Side chains at the interface of a nanobody and a bacterial dehydratase

A tyrosine at the start of a helix offers a binder both a broad aromatic ring and backbone groups free to form hydrogen bonds. Such a residue marks the site considered here on the target, 4a-hydroxytetrahydrobiopterin dehydratase from Pseudomonadota. The binder is a nanobody of 122 residues.

Target sequence: MMEPTALESSKESARDAALSAAPGWQWSERPPSLFRRFQFGSYGQTRQFLDRLAEQSDALGVQPQNINFGTTYVNVTISASGPNLSESECRLAAELGRLATA

Starting nanobody: EVQLLESGGGEVQPGGSLRLSCAASGFTFSNFFMSWYRQAPGKQREWVSVITNDGKTAYAESVKGRFTISRDNAKNTLYLQMSSLRAEDTAVYYCTSFLLRGGGYRHIVEYWGQGTLVTVKP

Backbone model:
């Protein structure tokens, strides 16, 4: 069982909430952002993921700040449109993680 | 107007070779990933090969070592050299193009040709 200190919790509560909602993503600042590299066994799988990403982005109304991909990988950056990552931005990150492990 | 026009399909004996071509127009060919997909009767469409805008290639396991994808950006043409053909390669082959624009919503720009039939006689 993990328990952050009260001080760490208050300073990192927004960051911790985002990372808790979206396991496997990396945090960065200026602006608050989530980054993740996804890897696949084939281009067919990569393209299927990109299609599913497009569907989820439309459904949630969230635009990733950057999508960089090749034949077997997709790098996604989701950056806060406001002062912090929104619920929908974190939800997109979570959904992409779920799609990649399913 | 965007066009992807496949050609080079036909009948061939097992072990034979064919070269498919796809002439592209109406978009900036050199910016796109170009791919071949195929659909055999009664089966779902499947990816065969891709060549990236900067020339990297990948192949489905079933065609590795037998098929070679290439592109000529000066002629806006995609190719598929098929060798050691087998009955299971019989399908309609489709040329496709794919671009994902950055900077906002992910925006897939995807074009498909009408297909060219490849028949490998049993």
């Amino acid at each position: 069982m993990m328990e952050p200190t009260a001080l760490e919790s208050s300073k990192e509560s927004a960051r911790d909430a985002a990372l808790s909602a979206a396991p496997g993503w990396q945090w960065s600042e200026r602006p608050p952002s989530l980054f993740r590299r996804f890897q696949f066994g084939s281009y067919g799988q990569t393209r299927q993921f990109l299609d599913r990403l497009a569907e989820q982005s439309d459904a949630l109304g969230v635009q990733p700040q950057n999508i960089n991909f090749g034949t077997t990988y997709v790098n996604v950056t989701i950056s806060a449109s406001g002062p912090n990552l929104s619920e929908s931005e974190c939800r997109l990150a979570a959904e992409l993680g779920r799609l990649a492990t399913a | 107007e965007v066009q992807l026009l496949e050609s080079g399909g036909g009948e061939v004996q097992p072990g034979g070779s064919l070269r498919l071509s796809c002439a592209a127009s109406g978009f900036t060919f050199s910016n796109f990933f170009m791919s071949w997909y195929r659909q055999a009767p009664g089966k779902q469409r499947e990816w065969v090969s891709v060549i990236t805008n900067d020339g990297k290639t990948a192949y489905a396991e079933s065609v590795k070592g037998r098929f070679t994808i290439s592109r000529d950006n000066a002629k806006n043409t995609l190719y598929l050299q098929m060798s050691s053909l087998r009955a299971e390669d019989t399908a309609v082959y489709y040329c496709t193009s794919f671009l994902l624009r950055g900077g906002g919503y992910r925006h897939i720009v995807e074009y498909w040709g009408q297909g060219t039939l490849v028949t490998v006689k049993p």

Numbering runs sequentially along each chain, with no antibody scheme applied. The tyrosine is the target's Tyr43, and its helix continues through Arg47, Leu50, Asp51 and Ala54 to Ser57. Nearby lie the strand residues Ile67 and Phe69, with Gln63 in the preceding loop and Gly70 and Thr71 in the following one. The nanobody meets this surface with its binding loops, CDR1, CDR2 and CDR3, and with the framework residue Trp47.

All the structures and outcomes described here are computed predictions, not measurements. Each design is built on the best one so far, called the baseline, and compared with it.

The first design makes the substitution V50I in CDR2, where the binder's Val50 rests against the target's Tyr43. Introducing V50I is predicted to lower affinity. Isoleucine still touches Tyr43, but the binder's Phe33 no longer does, which suggests that the extra carbon disturbs the fit around the ring. The starting sequence remains the baseline.

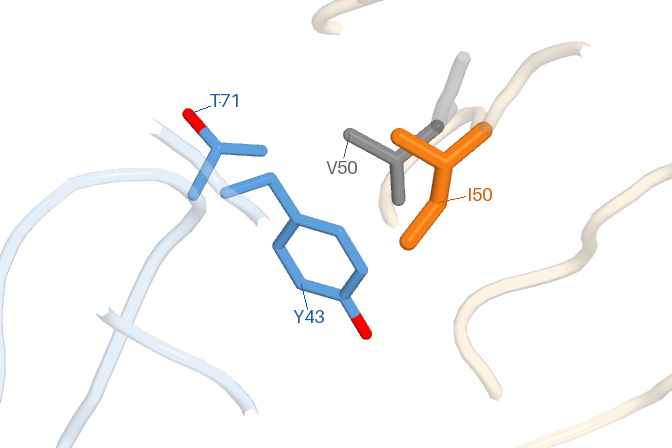
V50I beside the target's Tyr43 and Thr71, with the old side chain in gray, the new one in orange and target residues in blue. These views use one predicted model apiece and draw its polar contacts as dashes; the text counts only contacts that most of the models share.

F98Q changes a CDR3 phenylalanine that lies against the target's Arg47, Leu50 and Phe69. Under this substitution, modelled binding is far worse, and the nanobody cannot be placed reliably on the target. A flexible, polar glutamine probably cannot replace a flat nonpolar ring spanning helix and strand.

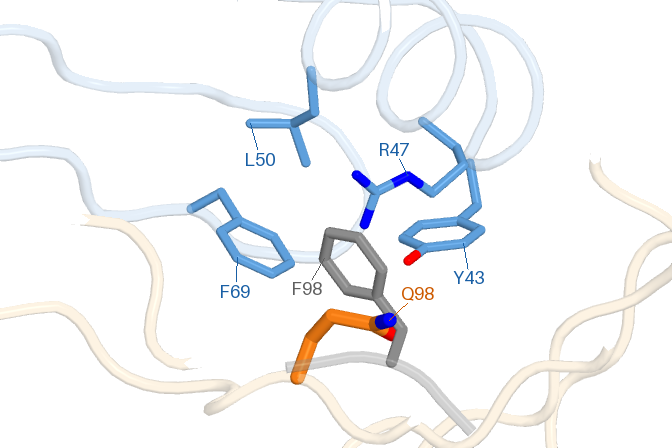
F98Q among the target's Tyr43, Arg47, Leu50 and Phe69.

In CDR1, S35F replaces a serine that only grazes the target's Tyr43. In silico, S35F should lower affinity sharply. No dependable complex emerges, perhaps because there is too little room here for a ring.

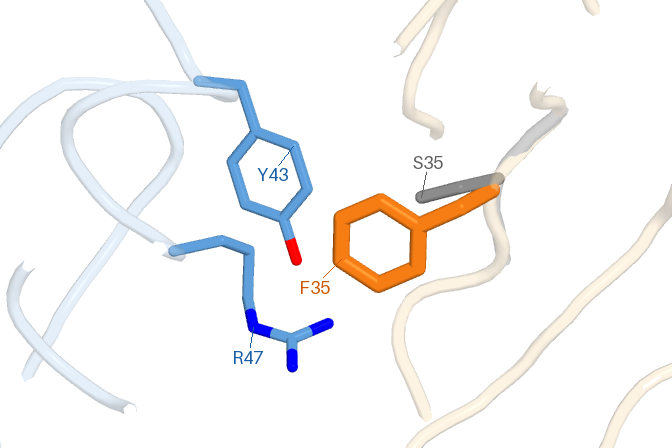
S35F laid onto the baseline pose, near the target's Tyr43 and Arg47.

A58D alters a CDR2 alanine in contact with the target's Thr71. Introducing it raises the predicted affinity. The aspartate keeps that contact and adds a hydrogen bond to the backbone of Tyr43. Backbone amides at the start of a helix often lack partners and suit a carboxylate, which may explain the gain. A58D is carried into the new baseline.

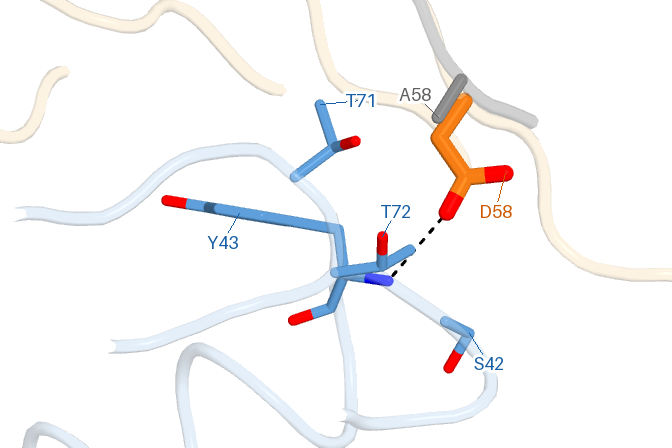
A58D with the target's Ser42, Tyr43, Thr71 and Thr72.

Also in CDR2, T52H replaces a threonine that lightly brushes the target's Thr71. With histidine here, binding is expected to be much weaker. The modelled placement is uncertain, so crowding of the target's loop by the larger side chain is only a possibility.

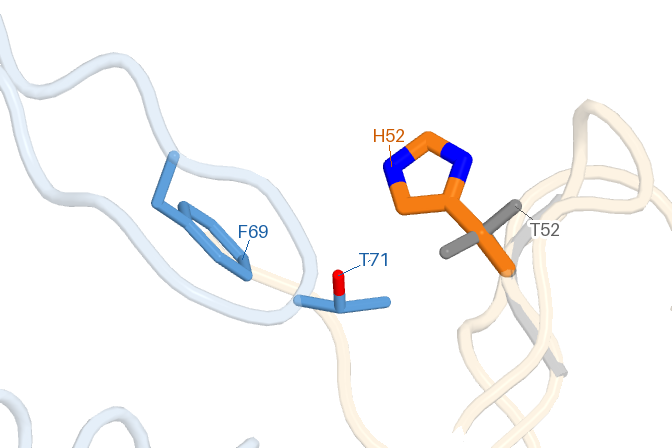
T52H laid onto the baseline pose, beside the target's Phe69 and Thr71.

E110W exchanges the CDR3 glutamate that forms a salt bridge with the target's Arg47. By computation, it should reduce affinity greatly, and no convincing binding arrangement is found. Tryptophan brings bulk and no negative charge, so losing the ion pair is a plausible part of the cause.

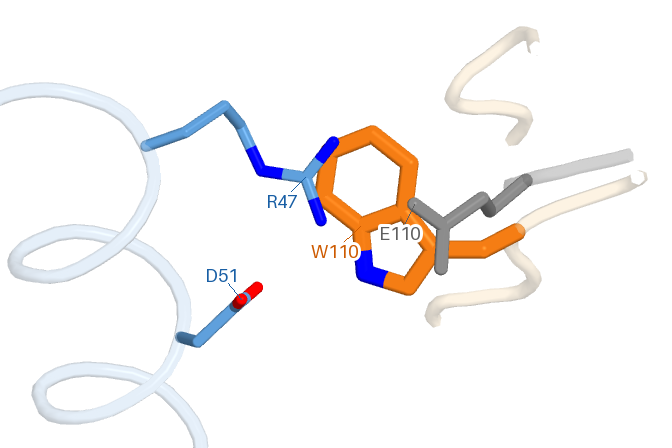
E110W laid onto the baseline pose, with the target's Arg47 and Asp51.

S35M returns to the binder's serine at the edge of the target's Tyr43. Introducing methionine causes a large drop in predicted affinity and leaves the complex poorly defined. A flexible chain fares as badly as the rigid ring did, which points to size as the constraint.

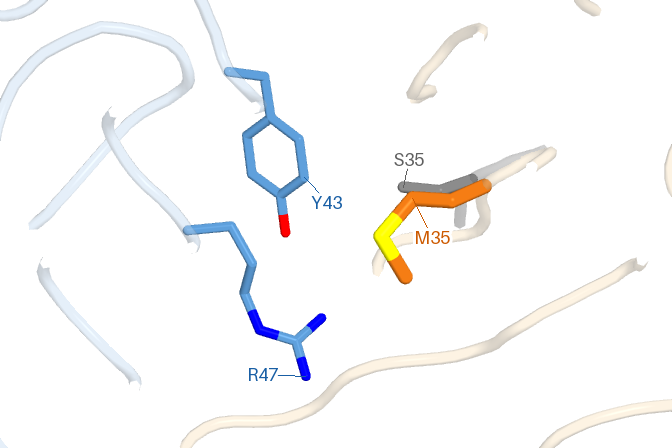
S35M near the target's Tyr43 and Arg47.

F33E changes the CDR1 phenylalanine that sits against the target's Tyr43, Phe69 and Gly70. Under F33E, computed binding is far poorer, with no trustworthy pose to inspect. The likely cost is trading aromatic packing for a charge that is hard to bury between rings.

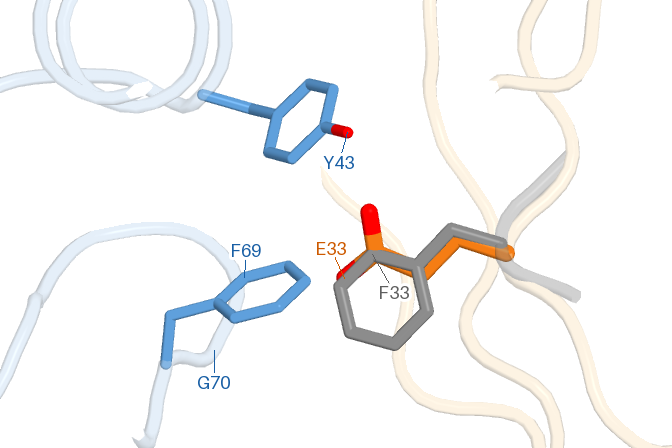
F33E laid onto the baseline pose, against the target's Tyr43, Phe69 and Gly70.

D58Y replaces the binder's aspartate that touches the target's Thr71 and hydrogen bonds to the Tyr43 backbone. In silico, this should weaken binding considerably. The nanobody's position becomes uncertain. Tyrosine is probably too long to reproduce the bond made by a compact carboxylate, and the baseline keeps aspartate.

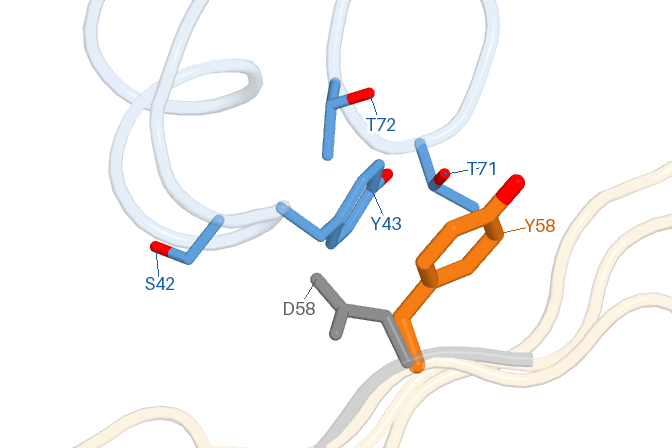
D58Y laid onto the baseline pose, near the target's Ser42, Tyr43, Thr71 and Thr72.

T52Y revisits the CDR2 threonine in faint contact with the target's Thr71. Introducing tyrosine is predicted to cut affinity steeply, and the model settles on no reliable complex. As with histidine, a ring seems a poor match for the space of a small, branched residue.

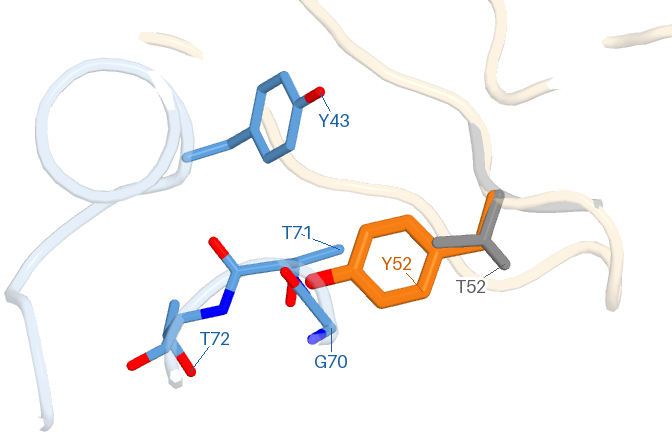
T52Y laid onto the baseline pose, with the target's Tyr43, Gly70, Thr71 and Thr72.

E110D shortens the binder's glutamate, the partner of the target's Arg47, by one carbon. Under this substitution, predicted binding is far worse. The aspartate still forms the salt bridge, so the contacts do not explain the result. Reach and geometry may matter here as well as charge.

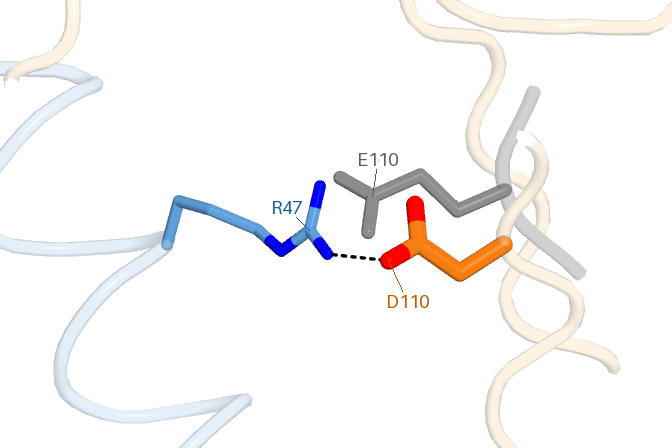
E110D opposite the target's Arg47.

The next design combines Y105G and R106V in CDR3. In the baseline, Tyr105 leans on the target's Ala54, while Arg106 just reaches the target's own Asp58. In silico, the pair should raise affinity.

Val106 now nestles among the target's Leu53, Ala54, Ser57, Pro64 and Ile67. The backbones of the binder's Gly104 and Gly105 hydrogen bond to the target's Gln63, and the binder's Ile108 gains contact with Asp51. Glycine may let the loop turn so that valine enters a largely nonpolar patch, though neither substitution can be credited alone. Both join A58D in the baseline.

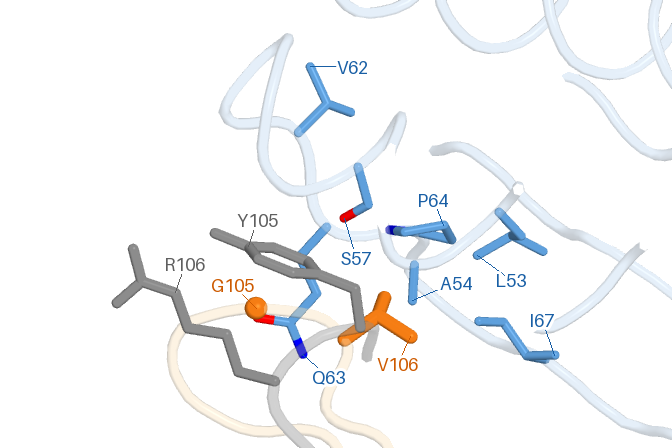
Y105G and R106V with the target's Leu53, Ala54, Ser57, Gln63, Pro64 and Ile67.

F33R and G102R place arginines in CDR1 and CDR3. Phe33 contacts the target's Tyr43, Phe69 and Gly70, whereas Gly102 scarcely meets Gln63. Introducing both lowers the modelled affinity by a wide margin.

Arg33 stays against Tyr43 and Phe69 but loses Gly70. Arg102 lies along Gln63 and hydrogen bonds to the backbone of the target's Pro64 and Gln65. The binder's Gly103 also gains a backbone bond to Gln63, and its Ile108 reaches Leu50. Added contacts evidently do not ensure a better design. Losing the ring at position 33 may outweigh them, in keeping with F33E, but this pair does not separate the effects.

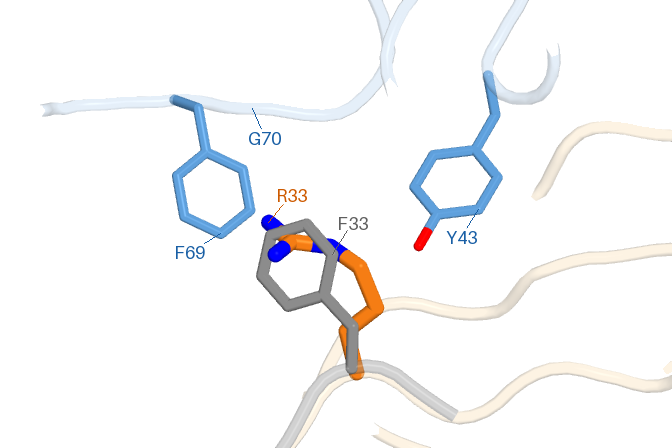
F33R against the target's Tyr43, Phe69 and Gly70.

G104A and I108E both fall in CDR3, where Gly104 bonds through its backbone to the target's Gln63 and Ile108 rests on Asp51 and Ala54. Under these substitutions, binding is expected to be much worse. Ala104 loses the bond and merely skims the target's Gln65, Glu108 sits close to the negative Asp51, and the binder's Asp58 loses touch with Thr71. Charge repulsion and an altered turn could both contribute.

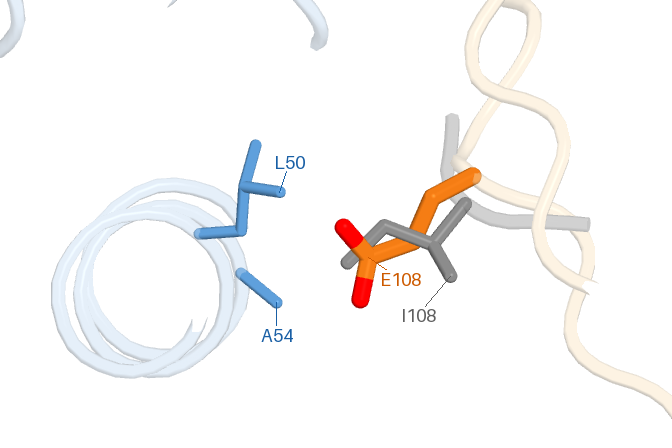
I108E near the target's Leu50 and Ala54, with the baseline binder laid onto the new pose.

V50D puts aspartate in place of the CDR2 valine that touches the target's Tyr43. By computation, it should lower affinity drastically, and no pose can be assigned with confidence. Burying a charge against the ring is probably costly. Taken with V50I, this suggests that both size and nonpolar character count.

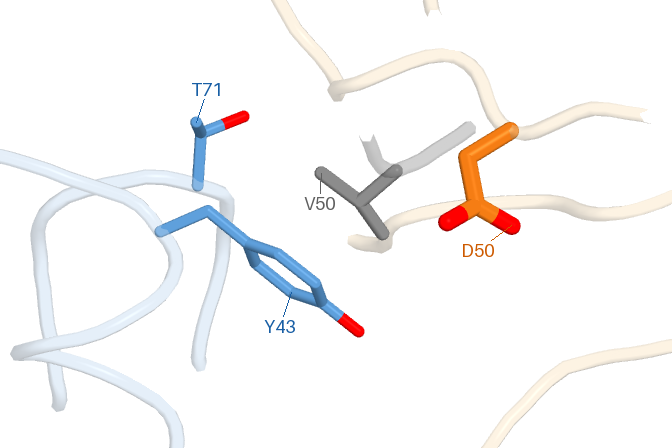
V50D beside the target's Tyr43 and Thr71.

T52H is now made on the baseline with the altered CDR3, where Thr52 still has only a glancing contact with the target's Thr71. Introducing it again brings a large fall in predicted affinity. This time the histidine is modelled against the target's Gly70. That contact does not account for the loss, although the result fits a preference for a small residue.

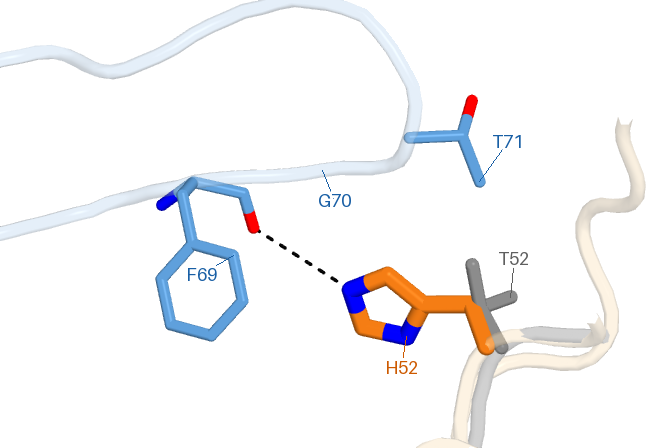
T52H with the target's Phe69, Gly70 and Thr71.

F33S and V50I together change binder residues that meet the target's Tyr43, with Phe33 also covering Phe69 and Gly70. Under the pair, computed binding is far weaker. Ser33 makes no consistent contact, Ile50 remains on Tyr43, and the binder's Asp58 stops packing against that tyrosine. V50I alone did less harm on an earlier baseline, so removing the ring probably adds to the damage.

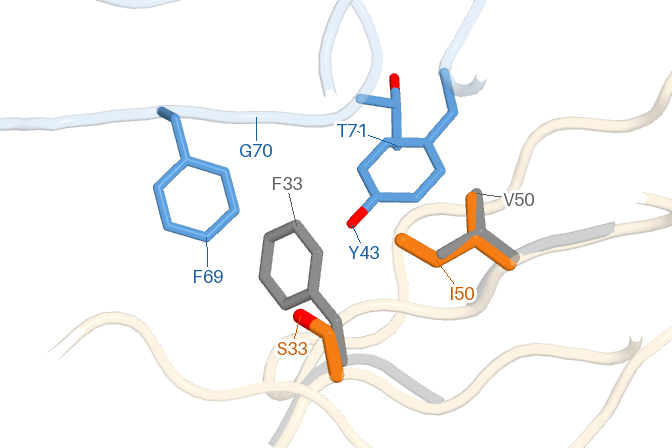
F33S and V50I with the target's Tyr43, Phe69, Gly70 and Thr71.

G102L gives a side chain to the CDR3 glycine that hardly touches the target's Gln63. In silico, G102L should raise affinity. Leucine lies across the target's Gln63, Asn66 and Ile67, and the binder's Gly103 gains a backbone hydrogen bond to Gln63, while Val106 gives up its contact with Pro64. The leucine probably covers more of the strand and steadies the loop. This substitution is kept.

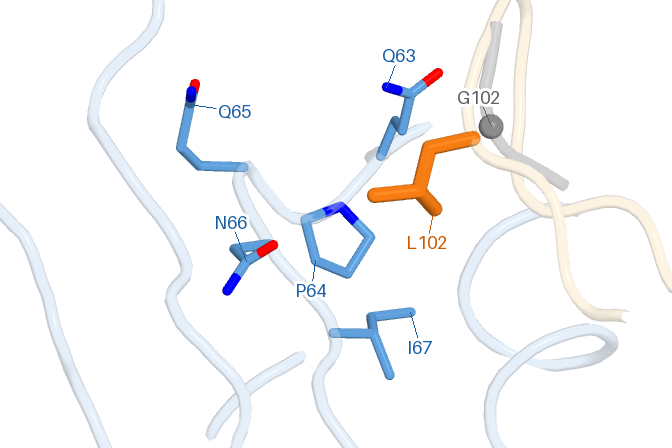
G102L along the target's Gln63, Pro64, Gln65, Asn66 and Ile67.

The best design of the series carries A58D, G102L, Y105G and R106V. It is predicted to bind far better than the starting nanobody, and its interface is modelled with confidence.

Final nanobody: EVQLLESGGGEVQPGGSLRLSCAASGFTFSNFFMSWYRQAPGKQREWVSVITNDGKTDYAESVKGRFTISRDNAKNTLYLQMSSLRAEDTAVYYCTSFLLRLGGGVHIVEYWGQGTLVTVKP

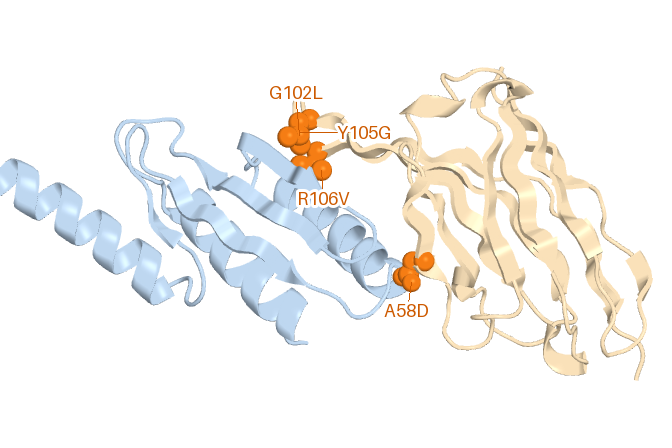
The whole final complex, with the target in pale blue, the binder in pale orange and side chains that differ from the start as orange spheres.

Against this target, the predictions favor an aromatic and nonpolar core with well-placed acidic residues around it. The binder's Phe33, Trp47 and Val50 gather around the target's Tyr43, while Phe98 and Leu100 cover Leu50 and Phe69. Trp47 and Leu100 are never varied, so their role rests on contacts alone. Among the residues tried, position 58 does best with aspartate, which bonds to the Tyr43 backbone, and position 110 with glutamate, which pairs with Arg47.

In CDR3, the predictions favor leucine at 102 against the strand, glycines at 103 to 105 that present their backbone to the target's Gln63, and a compact valine at 106 between the helix and Ile67. The support for positions 105 and 106 comes from changing them together.

They argue against bulky side chains at binder positions 35 and 52, where a light contact need not mean spare room, and against polar or charged replacements for the rings at 33 and 98. They also disfavor a larger or acidic residue at 50, tyrosine at 58, even the shorter acid at 110 and, less certainly, a negative charge at 108 beside the target's Asp51.